Side-chain requirements for an antibody Fv against cyanophage Pam3 gp18

The site considered here, on the cyanophage baseplate Pam3 plug gp18 domain-containing protein, poses a problem of mixed chemistry. Its strands and loops set aliphatic side chains and prolines beside asparagine amides and backbone groups, with little charge. A binder has to cover the nonpolar surface while compensating any polar group that it cuts off from water.

Target sequence: MGISTIPLRAIASQSVNVILAGQPCTIDLRQRGGRQYLSLSLNGTPICQGVLLVNRSAIVRAAYTGFIGDIAVIDTQGDDAPEYTGWGTRWFLAFNDAV

Starting Fv: VH: QVQLQESGPGLVKPSETLSLTCTVSGGGSDVSKLDWGWIRQPPGKGLEWIGSIDKSGSTNYNPSLKSRVTISVDTSKNQFSLKMNSMTAADTAVYYCARLFEVQLKIEITGKNILVAYWGQGTLVTVSS VL: QSALTQPPSVSGAPGQRVAISCTGSSALIGPEMYVHWYQQLPRTAPKLLIYGNDQRLSGVPDRFSGSQSGTSASLVITGLQPEDEADYFCQSTDKNTGGLVFGTGTKVTVL

Structure prediction before any mutation:
Amino acid sequence: MGISTIPLRAIASQSVNVILAGQPCTIDLRQRGGRQYLSLSLNGTPICQGVLLVNRSAIVRAAYTGFIGDIAVIDTQGDDAPEYTGWGTRWFLAFNDAV
Amino acid sequence: QVQLQESGPGLVKPSETLSLTCTVSGGGSDVSKLDWGWIRQPPGKGLEWIGSIDKSGSTNYNPSLKSRVTISVDTSKNQFSLKMNSMTAADTAVYYCARLFEVQLKIEITGKNILVAYWGQGTLVTVSS
Amino acid sequence: QSALTQPPSVSGAPGQRVAISCTGSSALIGPEMYVHWYQQLPRTAPKLLIYGNDQRLSGVPDRFSGSQSGTSASLVITGLQPEDEADYFCQSTDKNTGGLVFGTGTKVTVL
């Protein structure tokens, strides 16, 4: 059981390849209308696409996807949606393998 | 989860061609969208990378083996394969198919950093007259 | 190919600390090149243990840790347990060729 942080750059759009609970994943972040949206794929298969990021809300809700765990944004300085300039300082993308 | 299973002959005569196939199953995986490799391990010895094929179809081979190695993908069967010509006794080893994964953990790192995310069970290939 | 050198064996009693070094050229280990670690239990395929120098896979005990400095990387096992007895391999990507290079391997023996 564990929570880990997914490393992100403080830029508007990015793609990050990480291993989450033994699962090779690609996380895409895109900026639209001042907001950050997340897409997740596992071994090339989409798990979720274009999910609007808000603070502390589970992103995958894994019951039907076969994905182990879930992802959420953590605001360390308030209760606001993430802004890309604050990735890695104020907002963090967390993975929890216990869900 | 993605599962990998090697298949092919366990015995090959010297000078002949080894042909191995890796069947990819589970996890909804599509062989054409991912990176794959072959790795071998002589009995009681270390691991040697043979070669890789990426999702664009580009291959990269160990320079010491390059002249005799071909890796290919069969999308219709969700398989990838290894052919190695001119086998000798020195090629006796357990052969693993592998799911390769390029990682990016730090913003400043732009070079390729590849790991083996999944290994097949391995198949022993013996080269004997 | 260039080599990643590991000690052939290390040993320790249960509860003790062991360290496995992995050294190579600047084309194999350095600021731009991650080191990954694999555990190979007897008669099994290797499995990924630590990647990106220090990132433990989920389910790997926190007594396993990795680090990298200069052209050297290290895997440390604290609180050594009998189930840790295995072969351990480091691995990186050659900066010049893009090929995978495995370390020479280290057998960990639990006394």

Every structure and outcome below reflects how a computational model sees the interface, and none comes from an experiment. Binder residues carry the prefix H: (heavy chain) or L: (light chain), and target residues have no prefix. Numbering is sequential along each chain and follows no antibody convention. Each mutant is made from the running best and compared with it, beginning with the starting Fv, which has no reliable placement on the target.

Mutant 1. Think of L:L57M as a predicted upgrade to binding. With leucine at this CDR-L2 position, the complex is too uncertain for contacts to be assigned. With methionine it takes a defined pose, in which L:Met57 lies against Ile19 and Gly22. An unbranched, flexible side chain may adapt well to the surface formed by an isoleucine and a glycine backbone. The swap is carried forward.

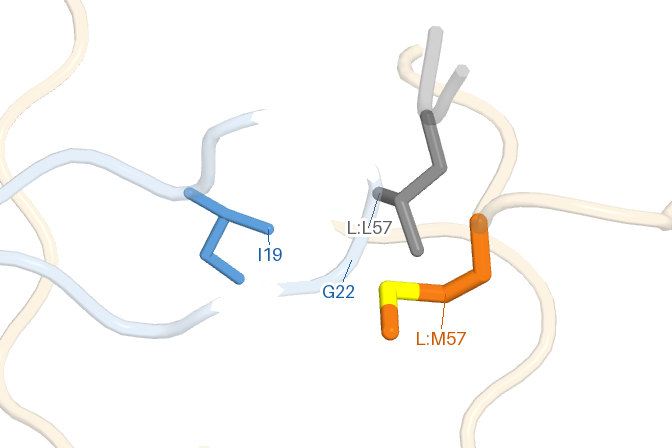
The L:L57M swap beside Ile19 and Gly22, with the old side chain in gray, the new one in orange and target residues in blue. Each close-up shows one of several predicted models, with close polar atoms joined by dashes; the text counts only contacts that most of the models share.

Mutant 2. Set against the running best, H:F101I is predicted to bind far more weakly. H:Phe101, in CDR-H3, rests on Asn17, Val18, Ile19 and Pro24, whereas the isoleucine mutant cannot be placed with confidence. Hydrophobicity alone appears insufficient, perhaps because a β-branched side chain cannot spread across these strand residues as a flat ring does. Phenylalanine stays.

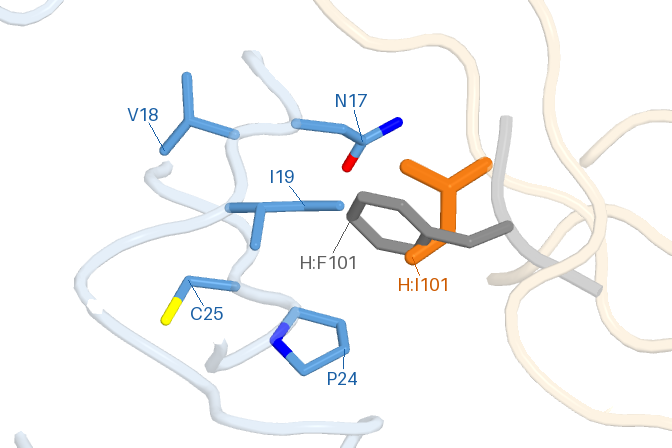
The H:F101I swap with target residues Asn17, Val18, Ile19, Pro24 and Cys25.

Mutant 3. The expected effect of L:Y51A on affinity is little or none. The framework residue L:Tyr51 leans on Ile19, which alanine only grazes. Elsewhere, H:Val103 gains contact with Val18, H:Gln104 with Pro7 and L:Met57 with Pro24, while H:Leu34 and H:Arg99 lose their hold on Asn43 and H:Tyr118 leaves Pro24. These shifts may offset one another. The swap is not adopted.

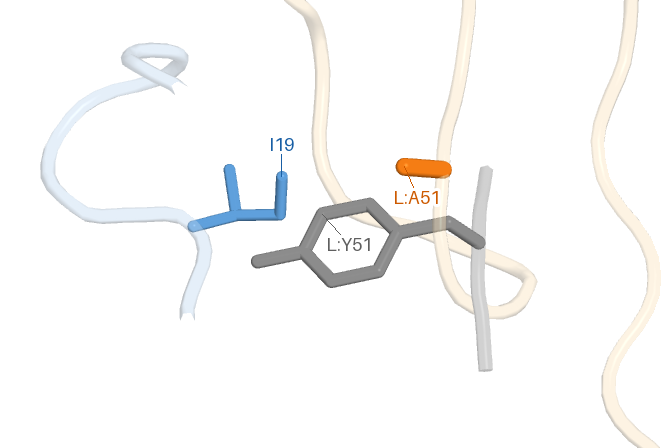
The L:Y51A swap next to target Ile19.

Mutant 4. The predicted effect of H:E102N on binding, judged against the running best, is an improvement. Both residues at this CDR-H3 position hydrogen-bond to Asn17 through their backbone, so the direct contact is unchanged. Nearby, H:Gln104 gains a hydrogen bond to the Asn17 backbone. Replacing a carboxylate with a shorter, neutral amide may help the loop settle along an uncharged stretch of strand. This mutant becomes the running best.

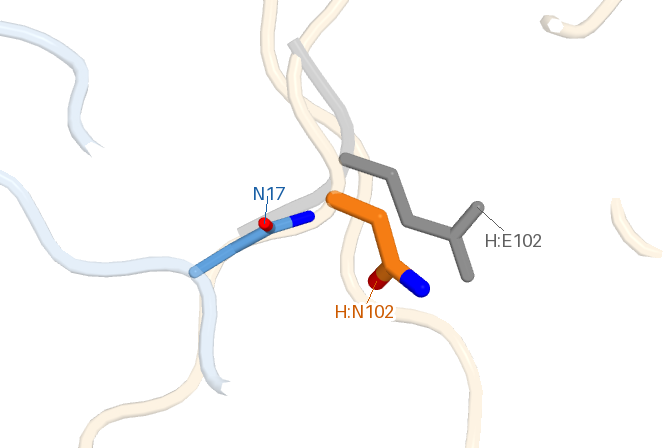
The H:E102N swap next to target Asn17.

Mutant 5. For H:F101T, the computed affinity declines sharply. The phenyl ring now covers Cys25 as well as Asn17, Val18, Ile19 and Pro24, and with threonine no dependable pose emerges. Small, branched and partly polar, threonine probably leaves much of this patch uncovered. The swap is discarded.

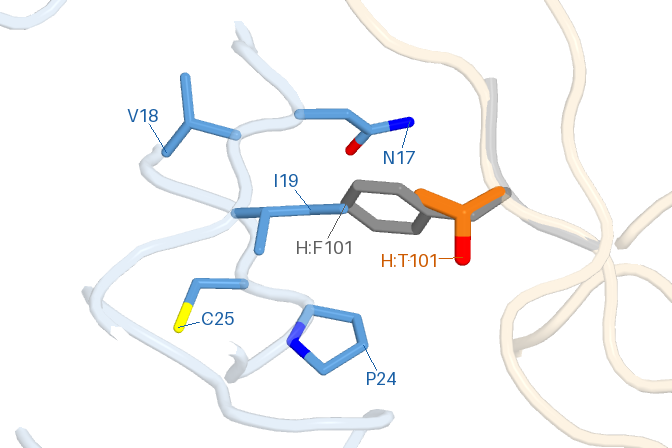
The H:F101T mutant laid onto the earlier design's pose, with target Asn17, Val18, Ile19, Pro24 and Cys25.

Mutant 6. H:F101W amounts to a large downgrade in predicted binding. Tryptophan preserves aromatic character, yet the packing of H:Phe101 on that same patch gives way to an unresolved complex. The larger indole presumably does not fit the space that the phenyl ring occupies, which suggests an upper limit on size. Phenylalanine is retained.

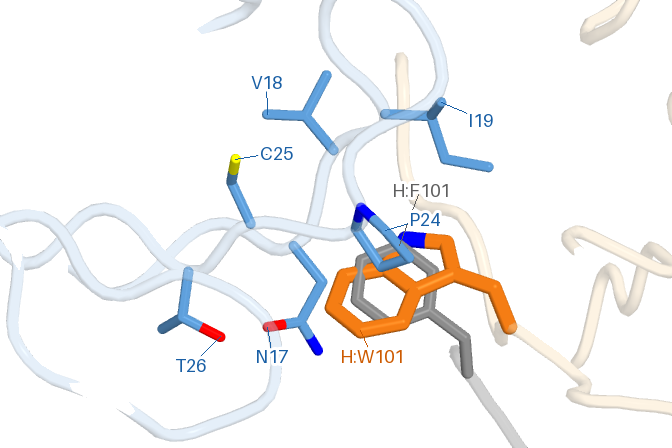
The H:F101W swap with target Asn17, Val18, Ile19, Pro24, Cys25 and Thr26.

Mutant 7. Compared with the running best, H:L115W is expected to bind much more weakly. H:Leu115 of CDR-H3 contacts Ile19, and the tryptophan mutant has no trustworthy binding geometry. Because H:Phe101, L:Tyr51 and L:Met57 also gather around Ile19, crowding is a plausible cause. Leucine stays.

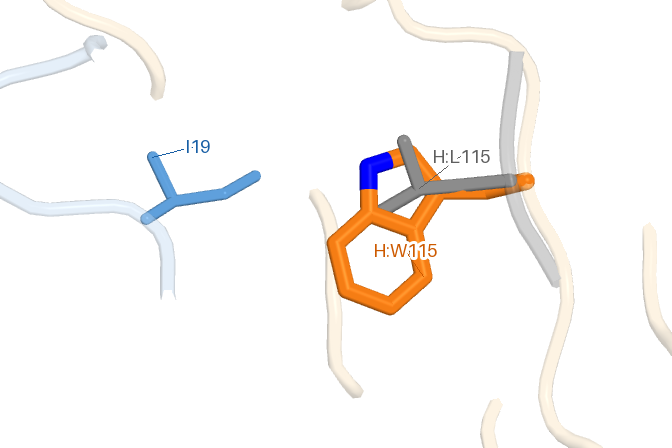
The H:L115W mutant laid onto the earlier design's pose, beside target Ile19.

Mutant 8. The modelled effect of H:L34F on affinity is strongly detrimental. H:Leu34, in CDR-H1, sits against Asn43, but with phenylalanine the position of the Fv becomes uncertain. A rigid ring might disturb the hydrogen bonds that H:Arg99 and H:Tyr118 make to this asparagine, although there is no reliable structure to show it. The running best is unchanged.

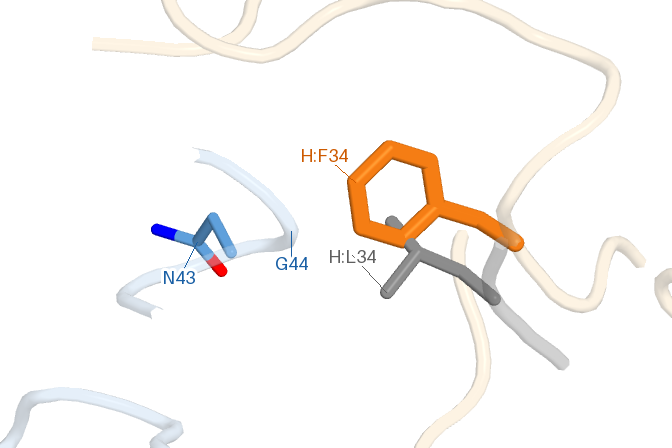
The H:L34F swap with target Asn43 and Gly44.

Mutant 9. The effect of H:Y118F on predicted binding, relative to the running best, is a large reduction. H:Tyr118 of CDR-H3 touches Pro24 and Asn43 and hydrogen-bonds to the latter, whereas phenylalanine keeps only the packing against Asn43. The hydrogen bonds from H:Arg99 to Asn43 and from H:Gln104 to the Asn17 backbone also disappear, as does the contact of L:Met57 with Ile19, while H:Leu34 gains Gly44. Since only a hydroxyl is removed, that group seems to help align the wider interface. Tyrosine is kept.

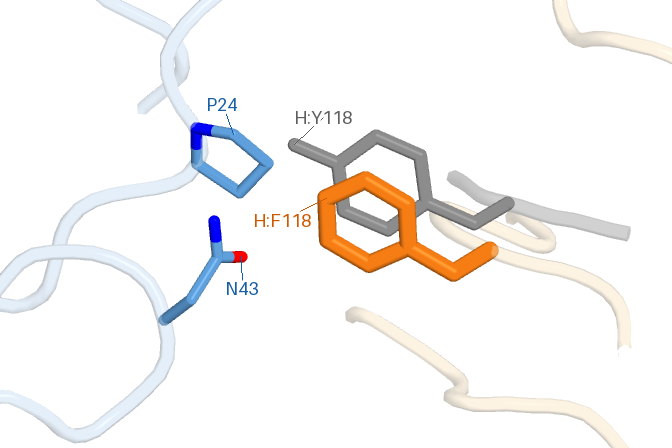
The H:Y118F swap with target Pro24 and Asn43.

Mutant 10. For H:I107V, the predicted affinity improves. Isoleucine at this CDR-H3 position lies on Leu8 and Arg9, while valine lies on Pro7 and Arg9 and adds a hydrogen bond from its own backbone to Arg9. Removing one carbon while keeping the β-branch may let the main chain approach this target loop more closely. The swap joins the running best.

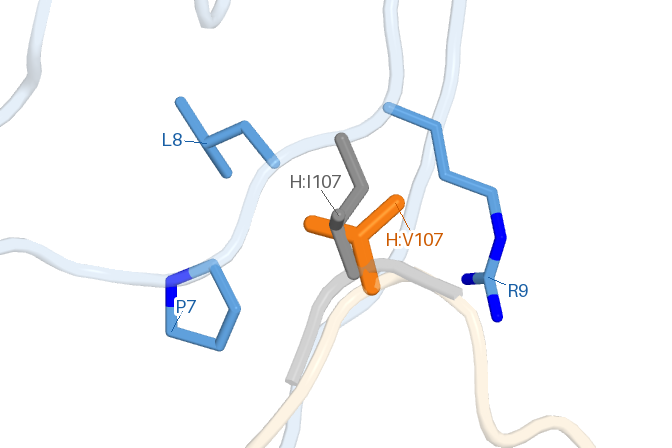
The H:I107V swap with target Pro7, Leu8 and Arg9.

Mutant 11. Think of H:Q104N as a major downgrade to modelled binding. Like glutamine, asparagine at this CDR-H3 position contacts Val16 and Asn17, pairs backbone to backbone with Asn17 and hydrogen-bonds to that backbone through its side chain. Elsewhere, L:Tyr51 gains a hydrogen bond to the Ile19 backbone and L:Ser58 meets Ala21, while L:Met57 loses Gly22. These contacts do not explain so large a decline. Glutamine remains.

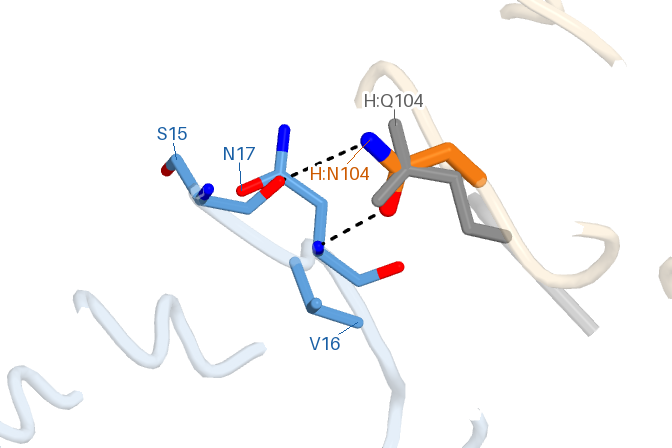
The H:Q104N swap with target Ser15, Val16 and Asn17.

Mutant 12. The H:S29G mutant and the running best are predicted to bind about equally. H:Ser29 of CDR-H1 only brushes Asn43 and Thr45, and glycine is similarly marginal against these residues and Gly44. The serine side chain apparently contributes little at this edge of the interface. The swap is not carried forward.

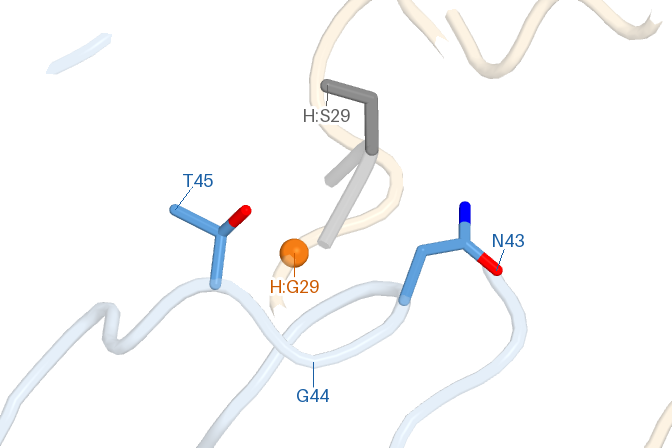
The H:S29G swap with target Asn43, Gly44 and Thr45.

Mutant 13. The expected effect of L:M57Y on affinity is detrimental. Tyrosine keeps the contacts of methionine with Ile19 and Gly22 and adds a hydrogen bond to the Gly22 backbone, so the contacts alone do not account for the loss. The new bond may fail to repay the cost of desolvating a hydroxyl and accommodating a rigid ring. Methionine stays.

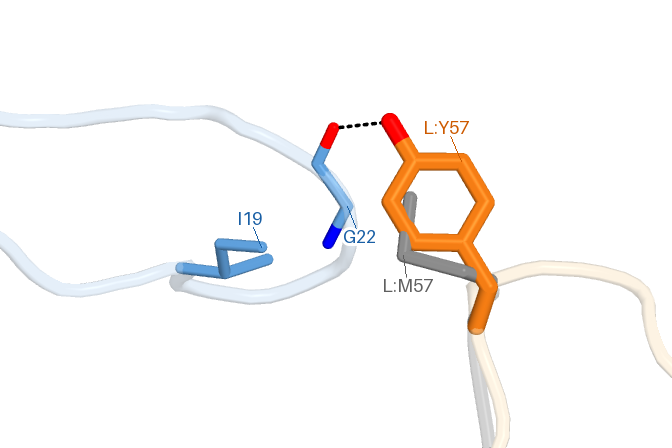
The L:M57Y swap with target Ile19 and Gly22.

Mutant 14. Judged against the running best, the effect of L:M57P on computed binding is a steep reduction. Methionine reaches Ile19 and Gly22, whereas proline makes no persistent contact with the target. Its short, cyclic side chain probably lacks the reach, and its restricted backbone may also distort CDR-L2. The swap is discarded.

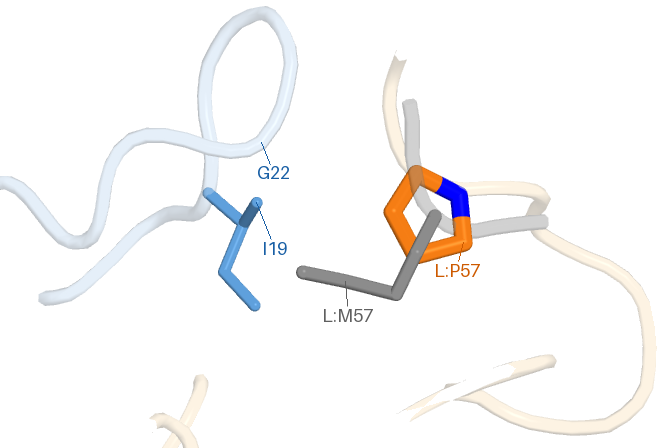
The L:M57P swap with target Ile19 and Gly22.

Mutant 15. For H:F101L, the predicted affinity declines. Leucine retains Asn17 and Ile19 but gives up Val18, Pro24 and Cys25. H:Gln104 loses its side-chain hydrogen bond to the Asn17 backbone and gains Pro7, and H:Leu34 gains Gly44. The penalty is milder than with isoleucine, threonine or tryptophan, possibly because leucine branches at the same carbon as phenylalanine and mimics part of its shape. Phenylalanine is kept.

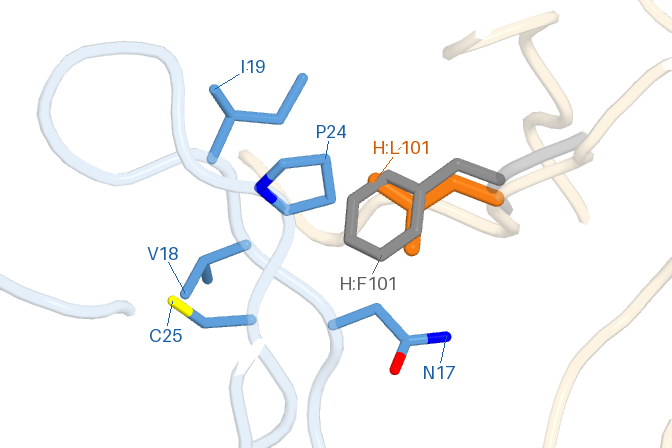
The H:F101L swap with target Asn17, Val18, Ile19, Pro24 and Cys25.

Mutant 16. H:V103P can be read as an upgrade to predicted binding. Valine at this CDR-H3 position skims Asn17 and Ile19, and proline skims only Asn17. The adjacent H:Gln104 gains contact with Pro7 and loses its side-chain hydrogen bond to the Asn17 backbone. Direct contacts offer little explanation, but proline may hold the loop in a shape suited to the target. The swap is adopted.

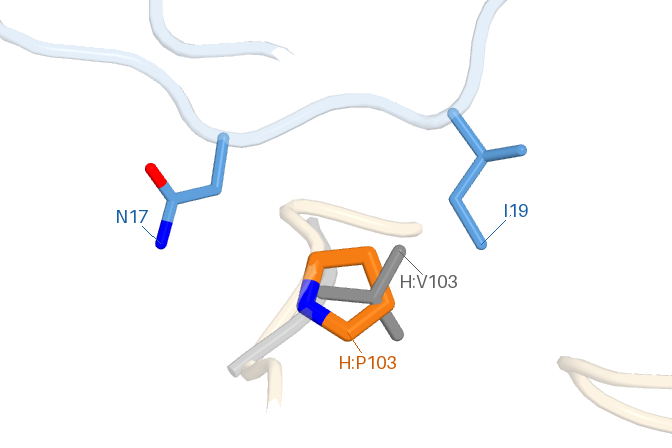
The H:V103P swap with target Asn17 and Ile19.

The best design overall combines L:L57M, H:E102N, H:I107V and H:V103P. It is predicted to bind far better than the starting Fv, and its interface is modelled with confidence.

Final Fv: VH: QVQLQESGPGLVKPSETLSLTCTVSGGGSDVSKLDWGWIRQPPGKGLEWIGSIDKSGSTNYNPSLKSRVTISVDTSKNQFSLKMNSMTAADTAVYYCARLFNPQLKVEITGKNILVAYWGQGTLVTVSS VL: QSALTQPPSVSGAPGQRVAISCTGSSALIGPEMYVHWYQQLPRTAPKLLIYGNDQRMSGVPDRFSGSQSGTSASLVITGLQPEDEADYFCQSTDKNTGGLVFGTGTKVTVL

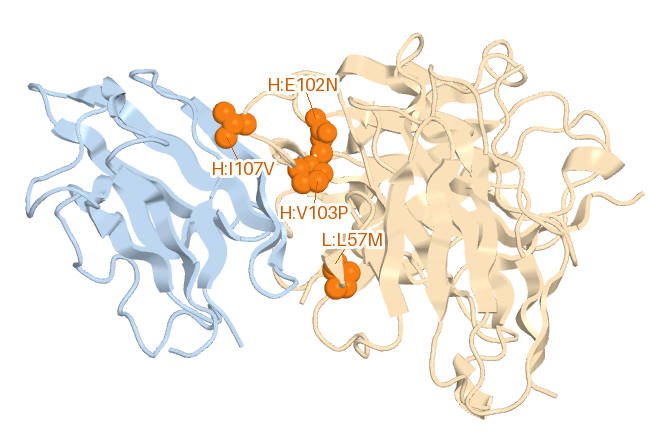
The whole final complex, with the target in pale blue, the binder in pale orange and side chains that differ from the start as orange spheres.

The predictions favor a binder that covers the strand surface around Ile19 with closely fitted nonpolar side chains. H:Phe101 is central, spanning Asn17, Val18, Ile19, Pro24 and Cys25, and both smaller and larger replacements fare worse. H:Leu115 and the flexible L:Met57 also meet Ile19, while the ring of L:Tyr51 appears dispensable.

Around this patch, the models favor specific polar anchors. H:Arg99 and the hydroxyl of H:Tyr118 hydrogen-bond to Asn43, with H:Val2 and H:Leu34 packed alongside, and the H:Gly28 backbone bonds to Thr45. CDR-H3 engages Asn17 through the backbones of H:Asn102 and H:Gln104. It does best with a neutral amide at H:102, proline at H:103, the longer amide at H:104 and a compact valine at H:107 against Pro7, Leu8 and Arg9.

The predictions disfavor aromatic bulk at H:34 or H:115, tyrosine or proline at L:57, shortening H:Gln104 and removing the H:Tyr118 hydroxyl. An added hydrogen bond is no guarantee of better predicted binding, so the preferred changes are those that refine the fit while preserving the phenylalanine patch and the bonds to Asn43.